# Shaping a minibinder against 7,8-dihydroneopterin aldolase

A surface made of exposed backbone, proline rings and acidic side chains poses a mixed chemical problem. Backbone groups need hydrogen-bond partners, nonpolar patches need covering, and charges must be accommodated without being stripped of water for nothing. The site considered here, on 7,8-dihydroneopterin aldolase from Armatimonadota, has all these features, and the binder is a small protein of 74 residues. Every structure and binding outcome below is computed, and none has been measured.

Target sequence: MAIVFVKGLRAFGRHGVTEQERVAGCDLVVDLELLTPDESASTDEIEHTADYGVAARIAQEVIEGTSAATVEWLAGEIGRRVLSQMPQVQQATVSVAKPTPPLPYDLDCVGATVRTAR

Starting binder sequence: GLPLDLDFSGITEDAGISQVFLQHVDRLIARAESAEELIEAFADIVRAFGDEVEGNPYFDAAVATIRRRWRKAQ

Predicted structure:
Amino acid sequence: MAIVFVKGLRAFGRHGVTEQERVAGCDLVVDLELLTPDESASTDEIEHTADYGVAARIAQEVIEGTSAATVEWLAGEIGRRVLSQMPQVQQATVSVAKPTPPLPYDLDCVGATVRTAR
Amino acid sequence: GLPLDLDFSGITEDAGISQVFLQHVDRLIARAESAEELIEAFADIVRAFGDEVEGNPYFDAAVATIRRRWRKAQ
């Protein structure tokens, strides 16, 4: 098994529990880890690996095309779509982070990580 | 002046003001002469919305974030 990944994908969407947060919009940071069969570990063939470009596009489409209350839902929806559209992926671990949440704390980010498996 | 190019349409609360400003903070740091220039620009925005900067926890947190991000960018 191999893990193909995307790290630090930035996308903008209107998400949040409150209307003010949704109106402001949020830049989100997505990390993906895609567990795949041994194809890339045993052969050097493009058709045997997970296309991280497709996974990144799915993540961006979910963030830009939906309005969710929680980052947990976004991370789960990205994972579900990855598994639906990329049959070679056995498990998708998706992290969605808010680096600038509307909170009165000096922090690097808040977020959620969701693992979705077949 | 530092042209901010920020969109506060529909924003009415300090949480939203800080959210919009901080989403652009790294871009603004790249253009600013000092962290203090950014802090004062943010203070002016908060006051323009009719809010106080003194005793404002969203302002205090944003100032801390601006200073930390500024140091990291140096």
């Amino acid at each position: 098994m191999a893990i193909v990944f995307v790290k630090g994908l930035r996308a903008f969407g209107r998400h949040g529990v409150t209307e003010q947060e949704r109106v402001a919009g949020c830049d989100l940071v997505v990390d993906l880890e895609l567990l795949t069969p041994d194809e890339s570990a045993s052969t050097d063939e493009i058709e045997h690996t997970a296309d991280y470009g497709v996974a990144a596009r799915i993540a961006q489409e979910v963030i830009e095309g939906t309005s969710a209350a929680t980052v947990e839902w976004l991370a789960g929806e990205i994972g579900r779509r990855v598994l639906s559209q990329m049959p070679q992926v056995q498990q998708a671990t998706v992290s969605v982070a808010k680096p600038t949440p509307p909170l009165p704390y000096d922090l690097d980010c808040v977020g959620a990580t969701v693992r979705t498996a077949r | 002046g530092l042209p901010l190019d920020l969109d506060f349409s529909g924003i009415t609360e300090d949480a939203g003001i800080s959210q919009v400003f901080l989403q652009h903070v790294d871009r603004l740091i790249a253009r600013a002469e000092s962290a203090e220039e950014l802090i004062e620009a943010f203070a002016d925005i908060v006051r323009a919305f009719g809010d106080e900067v003194e005793g404002n926890p969203y302002f205090d947190a944003a100032v801390a974030t601006i200073r930390r991000r500024w140091r990291k960018a140096q």

In the starting model, the binder's N-terminal loop lies against a short target helix spanning Q20 to A24. The binder's first helix meets that helix, the adjoining G25, C26 and D27, and the beginning of a proline-rich target loop. Its third helix follows the same loop from L103 to D108. Each variant is made from, and compared with, the current lead, which is initially the starting design.

## The third helix and the N-terminal loop

By the model's reckoning, the A61E variant is a far weaker binder than the current lead. Binder A61, in the third helix, packs its methyl group against target P104 and Y105. With glutamate there, no reliable pose is found. The larger side chain probably lacks room, and it also brings a negative charge near target D106.

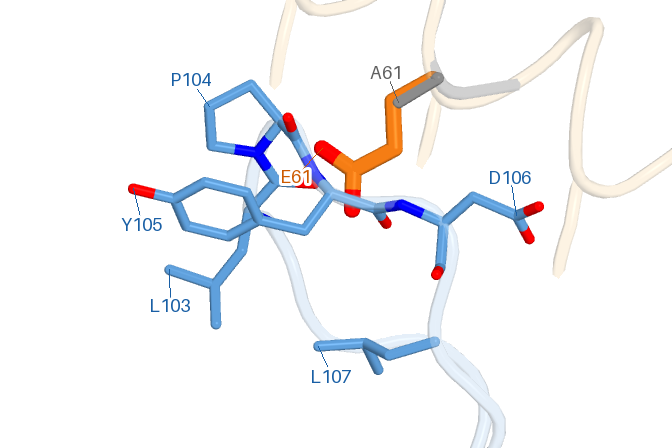
Binder substitution A61E, overlaid on the earlier pose beside target P104, Y105 and D106, with the old side chain in gray, the new one in orange and target residues in blue. Throughout, dashed lines are the polar contacts of just the one model drawn; the discussion ignores those that don't recur across predictions.

With S9D, binding is expected to decrease relative to the current lead. Serine and aspartate at this binder loop position both merely graze target V23. Farther away, binder Q23 trades its hydrogen bond to the backbone of target D27 for one to A24. The local contacts do not explain the loss, which may reflect a change in the loop's shape.

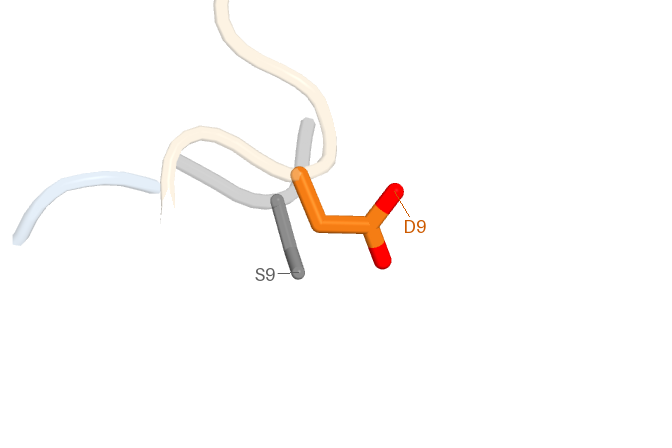
Binder substitution S9D, with no target residue close enough to be drawn.

Between the current lead and the T65D variant, the lead is predicted to be much the better binder. The hydroxyl of binder T65, in the third helix, hydrogen-bonds to target D106, whereas the variant cannot be placed on the target with confidence. Aspartate normally cannot donate such a bond, and it would set one carboxylate against another.

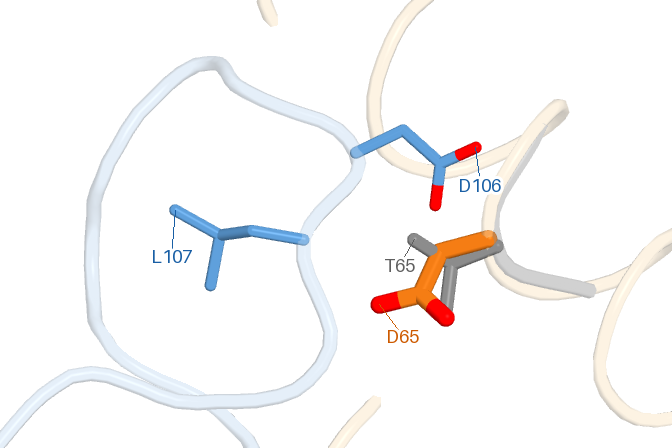
Binder substitution T65D, overlaid on the earlier pose near target D106 and L107.

Introducing R68H sharply lowers the predicted affinity. One helical turn beyond T65, binder R68 forms salt bridges with target D106 and D108 and a hydrogen bond to the backbone of L107. The histidine variant has no dependable pose. Being shorter and mostly uncharged at neutral pH, histidine is unlikely to span these acidic groups as arginine does.

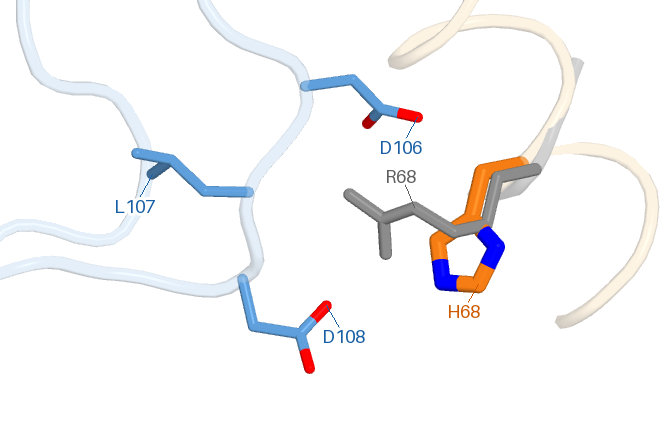
Binder substitution R68H, overlaid on the earlier pose beside target D106, L107 and D108.

After E13R, the binder is expected to hold the target more loosely than the current lead does. Binder E13, in the loop, packs against target Q20 and joins it through a backbone hydrogen bond. Arginine could in principle do both, yet the variant's placement is uncertain. The charge reversal may disturb the loop, although the contacts establish no cause. The starting design remains the lead.

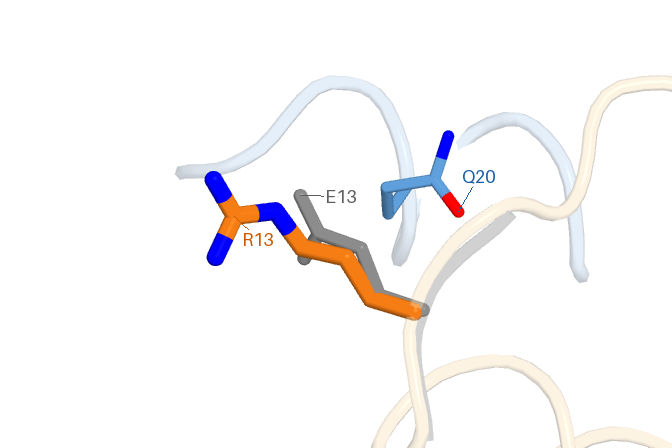
Binder substitution E13R beside target Q20.

## Along the target's proline-rich loop

For S18Q, the prediction is better binding. Binder S18, in the first helix, makes no steady contact with the target, but glutamine reaches the backbone of target L103 and hydrogen-bonds to it. Neighboring binder Q19 also gains a bond to the backbone of target E21. The longer side chain appears to carry a polar group across a gap that serine cannot bridge. This variant becomes the current lead, and Q18 is carried forward.

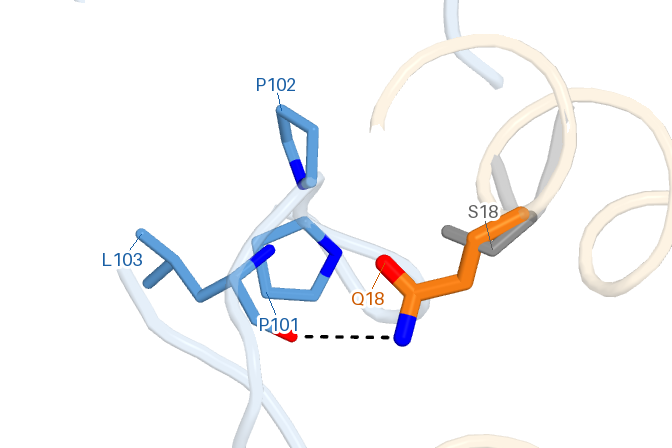
Binder substitution S18Q beside target P101, P102 and L103.

The model rates the R68S variant a weaker binder than this new lead. Serine hydrogen-bonds to target D106, but arginine's salt bridges and its bond to L107 are gone. Packing shifts around target P102, and binder Q18 loses its bond to L103. A small neutral donor seems to replace only part of what arginine supplies. Why serine keeps a clear pose when histidine does not is unresolved.

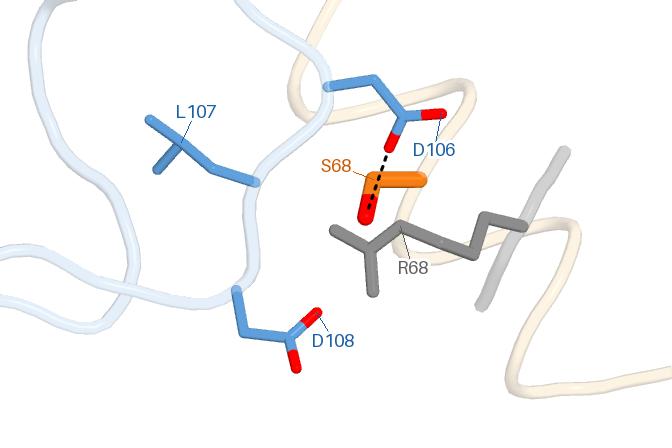
Binder substitution R68S beside target D106, L107 and D108.

Once L22K is introduced, binding is expected to fall steeply. Both leucine and lysine at this position in the binder's first helix pack against target T100. However, binder Q23 loses its packing and backbone hydrogen bond with target C26, and binder R68 loses its bond to L107. A charged, flexible side chain may seat the helix less well than a branched hydrocarbon, with effects felt across the interface.

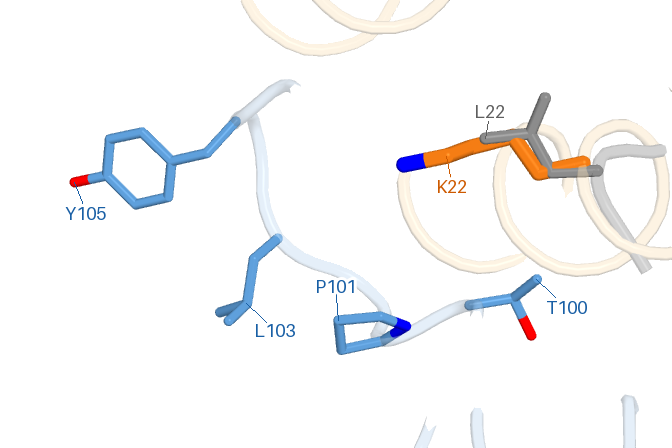
Binder substitution L22K near target T100, P101, L103 and Y105.

Of the current lead and the Y58L variant, the lead is computed to bind far better. Binder Y58, in the third helix, lies against target L103 and P104. Leucine touches the same residues, but binder Q18 no longer bonds to the L103 backbone. Aromatic rings stack well on proline, so leucine may offer a poorer surface even though its contact partners are unchanged.

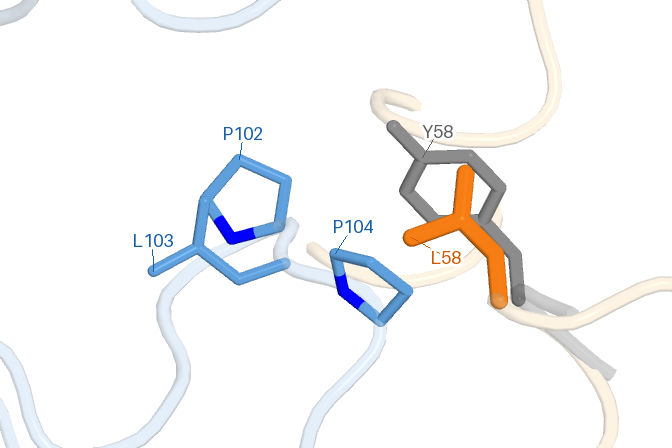
Binder substitution Y58L beside target P102, L103 and P104.

Introducing A61V greatly reduces the modelled affinity. Valine still packs on target P104 and Y105, and binder Q18 gains a bond to the backbone of P101. Farther along the third helix, however, binder A64 and T65 lose contact with target D106, and R68 loses its bond to L107. The branched side chain probably wedges the helix away from the loop. Together with A61E, this suggests that position 61 has little spare room, whatever the charge.

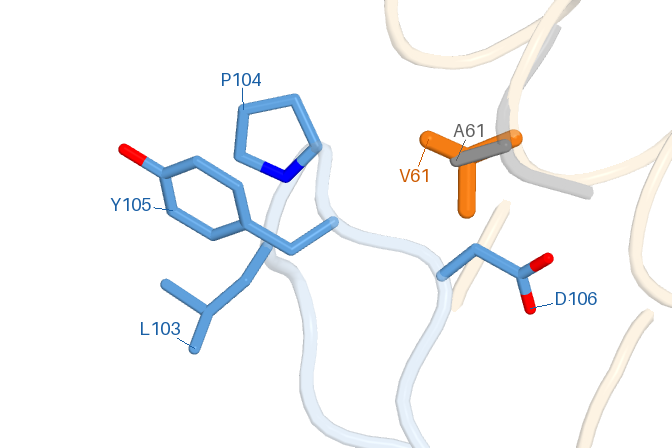
Binder substitution A61V beside target L103, P104, Y105 and D106.

After R68E, the binder's predicted hold is far looser than that of the current lead. Glutamate replaces the positive partner of target D106 and D108 with another negative charge, and no credible pose emerges. Repulsion is the likely cause. Histidine, serine and glutamate all fall short here, consistent with a preference for a long, positively charged side chain.

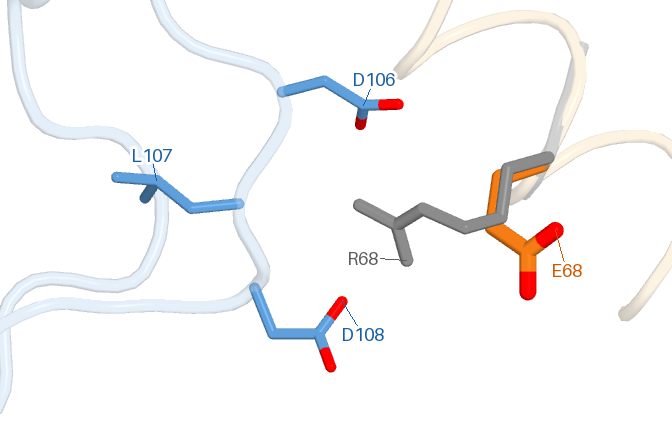
Binder substitution R68E beside target D106, L107 and D108.

## The periphery of the interface

For D44E, the prediction is essentially no difference in binding. This position lies in the binder's second helix, where neither aspartate nor glutamate makes steady contact with the target. The substitution preserves the charge, and the loss of packing between binder I11 and target V23 has no evident cost. The S18Q design stays the lead.

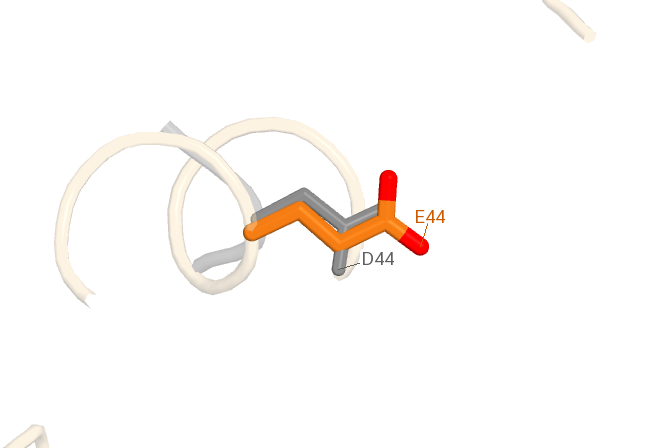
Binder substitution D44E, with no target residue near enough to be shown.

According to the model, the S9A variant is a much weaker binder than the current lead. Alanine, like serine, only brushes target V23, yet binder Q19 loses its bond to the E21 backbone and binder Q23 loses its contacts with C26. Direct contact cannot account for this. Since aspartate is also unfavorable, the serine hydroxyl may help to organize the binder's own loop.

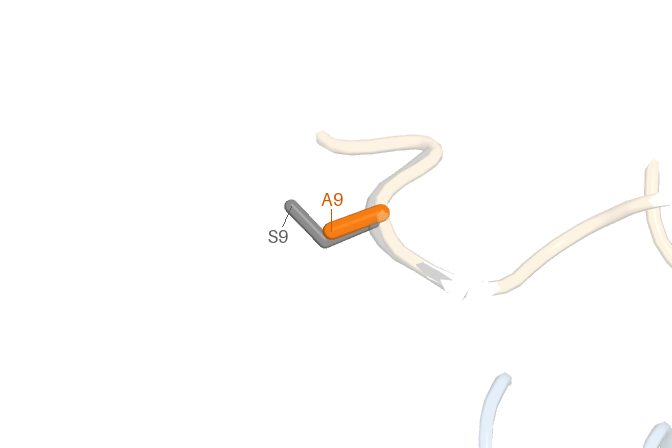
Binder substitution S9A, with no target residue within drawing range.

## The first helix and the target surface from Q20 to D27

With Q23A, binding is expected to decrease. In the current lead, binder Q23 hydrogen-bonds to the backbone of target G25, C26 and D27 and packs against C26. Alanine makes only glancing contact with these residues and with F12 and T100. The glutamine amide can both donate and accept hydrogen bonds, which plausibly suits exposed backbone in a way that a methyl group cannot.

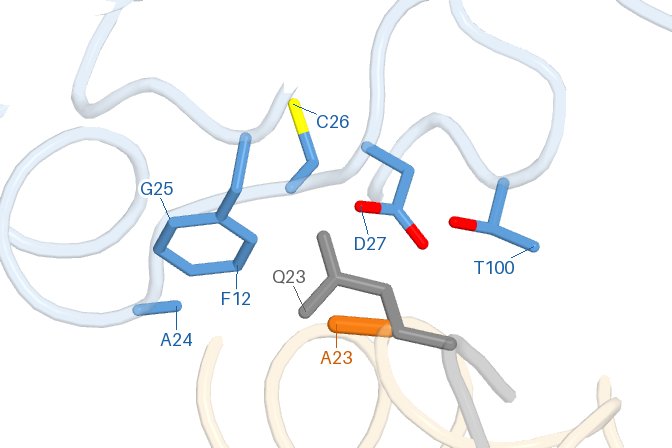
Binder substitution Q23A near target F12, G25, C26, D27 and T100.

Between the current lead and the Q19G variant, the predicted advantage lies heavily with the lead. Binder Q19 bonds to the backbone of target E21 and G25 and packs against E21, A24 and P102, thus linking the target's helix and loop. With glycine, the model finds no convincing pose. Glycine removes all these side-chain contacts and may also destabilize the binder's first helix.

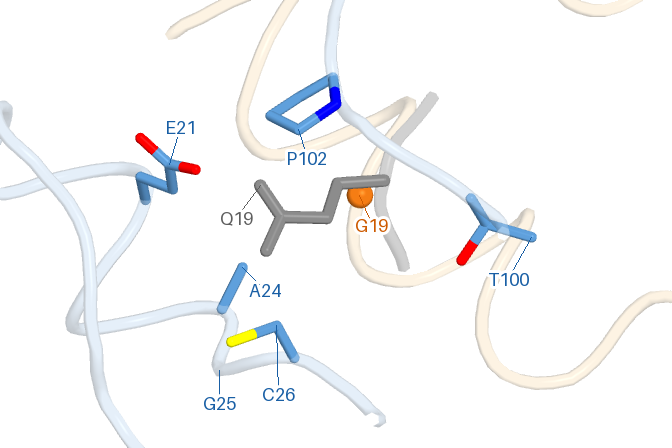
Binder substitution Q19G among target E21, A24, G25 and P102.

Introducing V20F lowers the computed affinity. Binder V20 packs against target A24, and phenylalanine finds no additional partner. Elsewhere, binder Q23 gains packing on target T100 while binder I11 loses it on V23. The ring may simply be more bulk than this small patch can use.

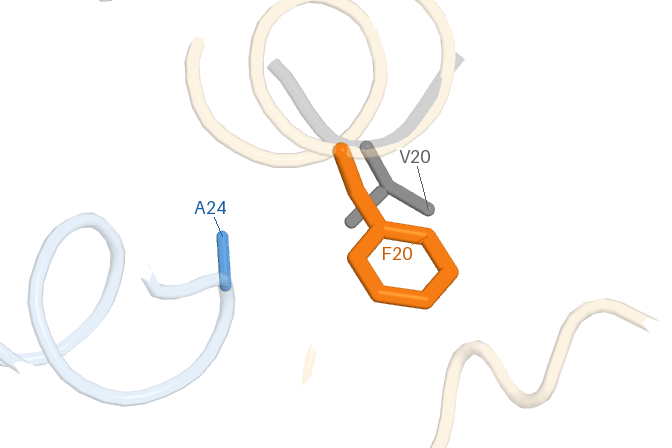
Binder substitution V20F beside target A24.

After G16F, the binder is predicted to hold the target far more tightly than the current lead does. Binder G16, early in the first helix, scarcely reaches target A24, whereas phenylalanine packs against Q20, E21, A24 and P102. Binder A15 also gains packing on P102, and binder Q23 on D27 and T100. In exchange, binder G10 loses its backbone bond to Q20, I11 its packing on V23, and Q19 its bond to E21.

The ring appears to fill a space between the target's helix and loop, and replacing glycine may also steady the binder helix. The S18Q/G16F design becomes the current lead.

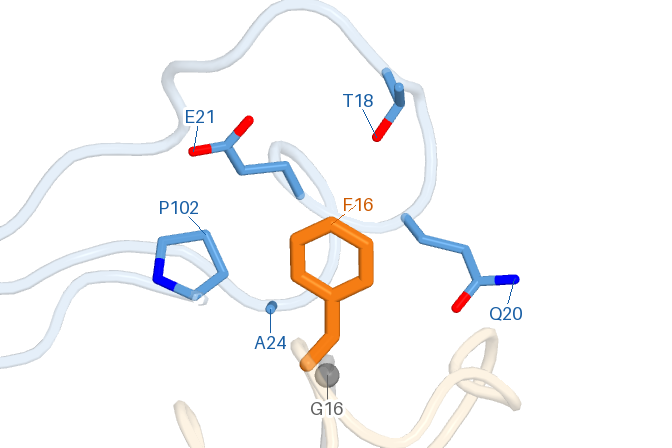
Binder substitution G16F among target T18, Q20, E21, A24 and P102.

For F16R, the prediction is much worse binding. The phenylalanine's packing against target Q20, E21, A24 and P102 gives way to a complex that cannot be modelled with confidence, even though E21 offers arginine an opposite charge. Size alone therefore seems insufficient, and the space probably favors a nonpolar ring over a charged group that is costly to bury.

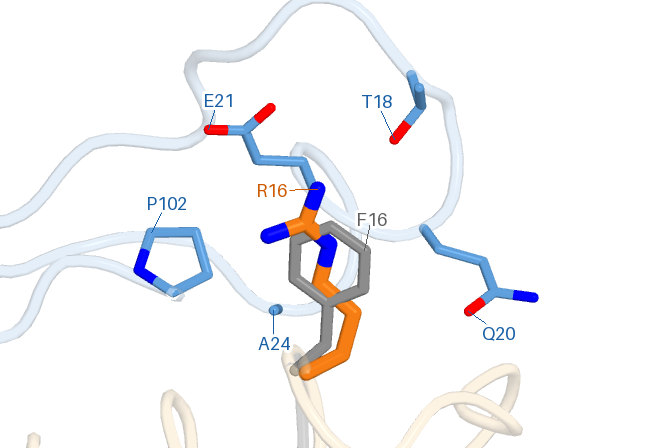
Binder substitution F16R among target T18, Q20, E21, A24 and P102.

By the model's estimate, V20F, now made in the lead carrying F16, again gives a weaker binder. The ring at position 20 still packs only against target A24. Binder I11 regains V23, and binder Q18 and Q23 gain bonds to the backbones of target P101 and A24, respectively. These additions do not explain the decline, but they show that more contacts need not mean better predicted binding.

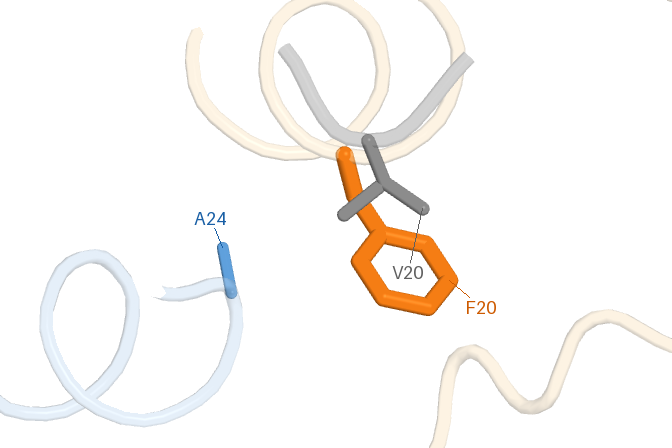
Binder substitution V20F, made in the design carrying F16, beside target A24.

## What the site asks of a binder

The best design overall is G16F/S18Q. It is predicted to bind far better than the starting design, and its interface is modelled with confidence.

Final binder sequence: GLPLDLDFSGITEDAFIQQVFLQHVDRLIARAESAEELIEAFADIVRAFGDEVEGNPYFDAAVATIRRRWRKAQ

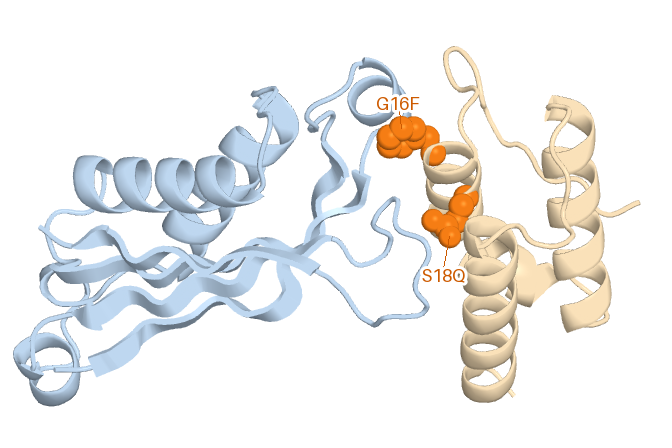
The final complex, with the target in pale blue, the binder in pale orange and the substituted side chains F16 and Q18 as orange spheres.

In the binder's first helix, the predictions favor an aromatic ring at position 16, between target A24 and P102, with compact valine at 20 and nonpolar leucine at 22. They favor glutamines at 18, 19 and 23, whose amides reach the target backbone at L103, G25 and D27.

In the third helix, they favor tyrosine at 58 against target L103 and P104, and a side chain as small as alanine at 61. Target D106 and D108 are best met by a hydrogen-bond donor at binder position 65 and arginine at 68. In the binder's loop, S9 and E13 are worth retaining, although the reasons are less clear.

The predictions disfavor acidic residues facing the target's aspartates, positive charges at binder positions 16 and 22, extra bulk at 20 and 61, and shortening of the glutamines that reach the target backbone.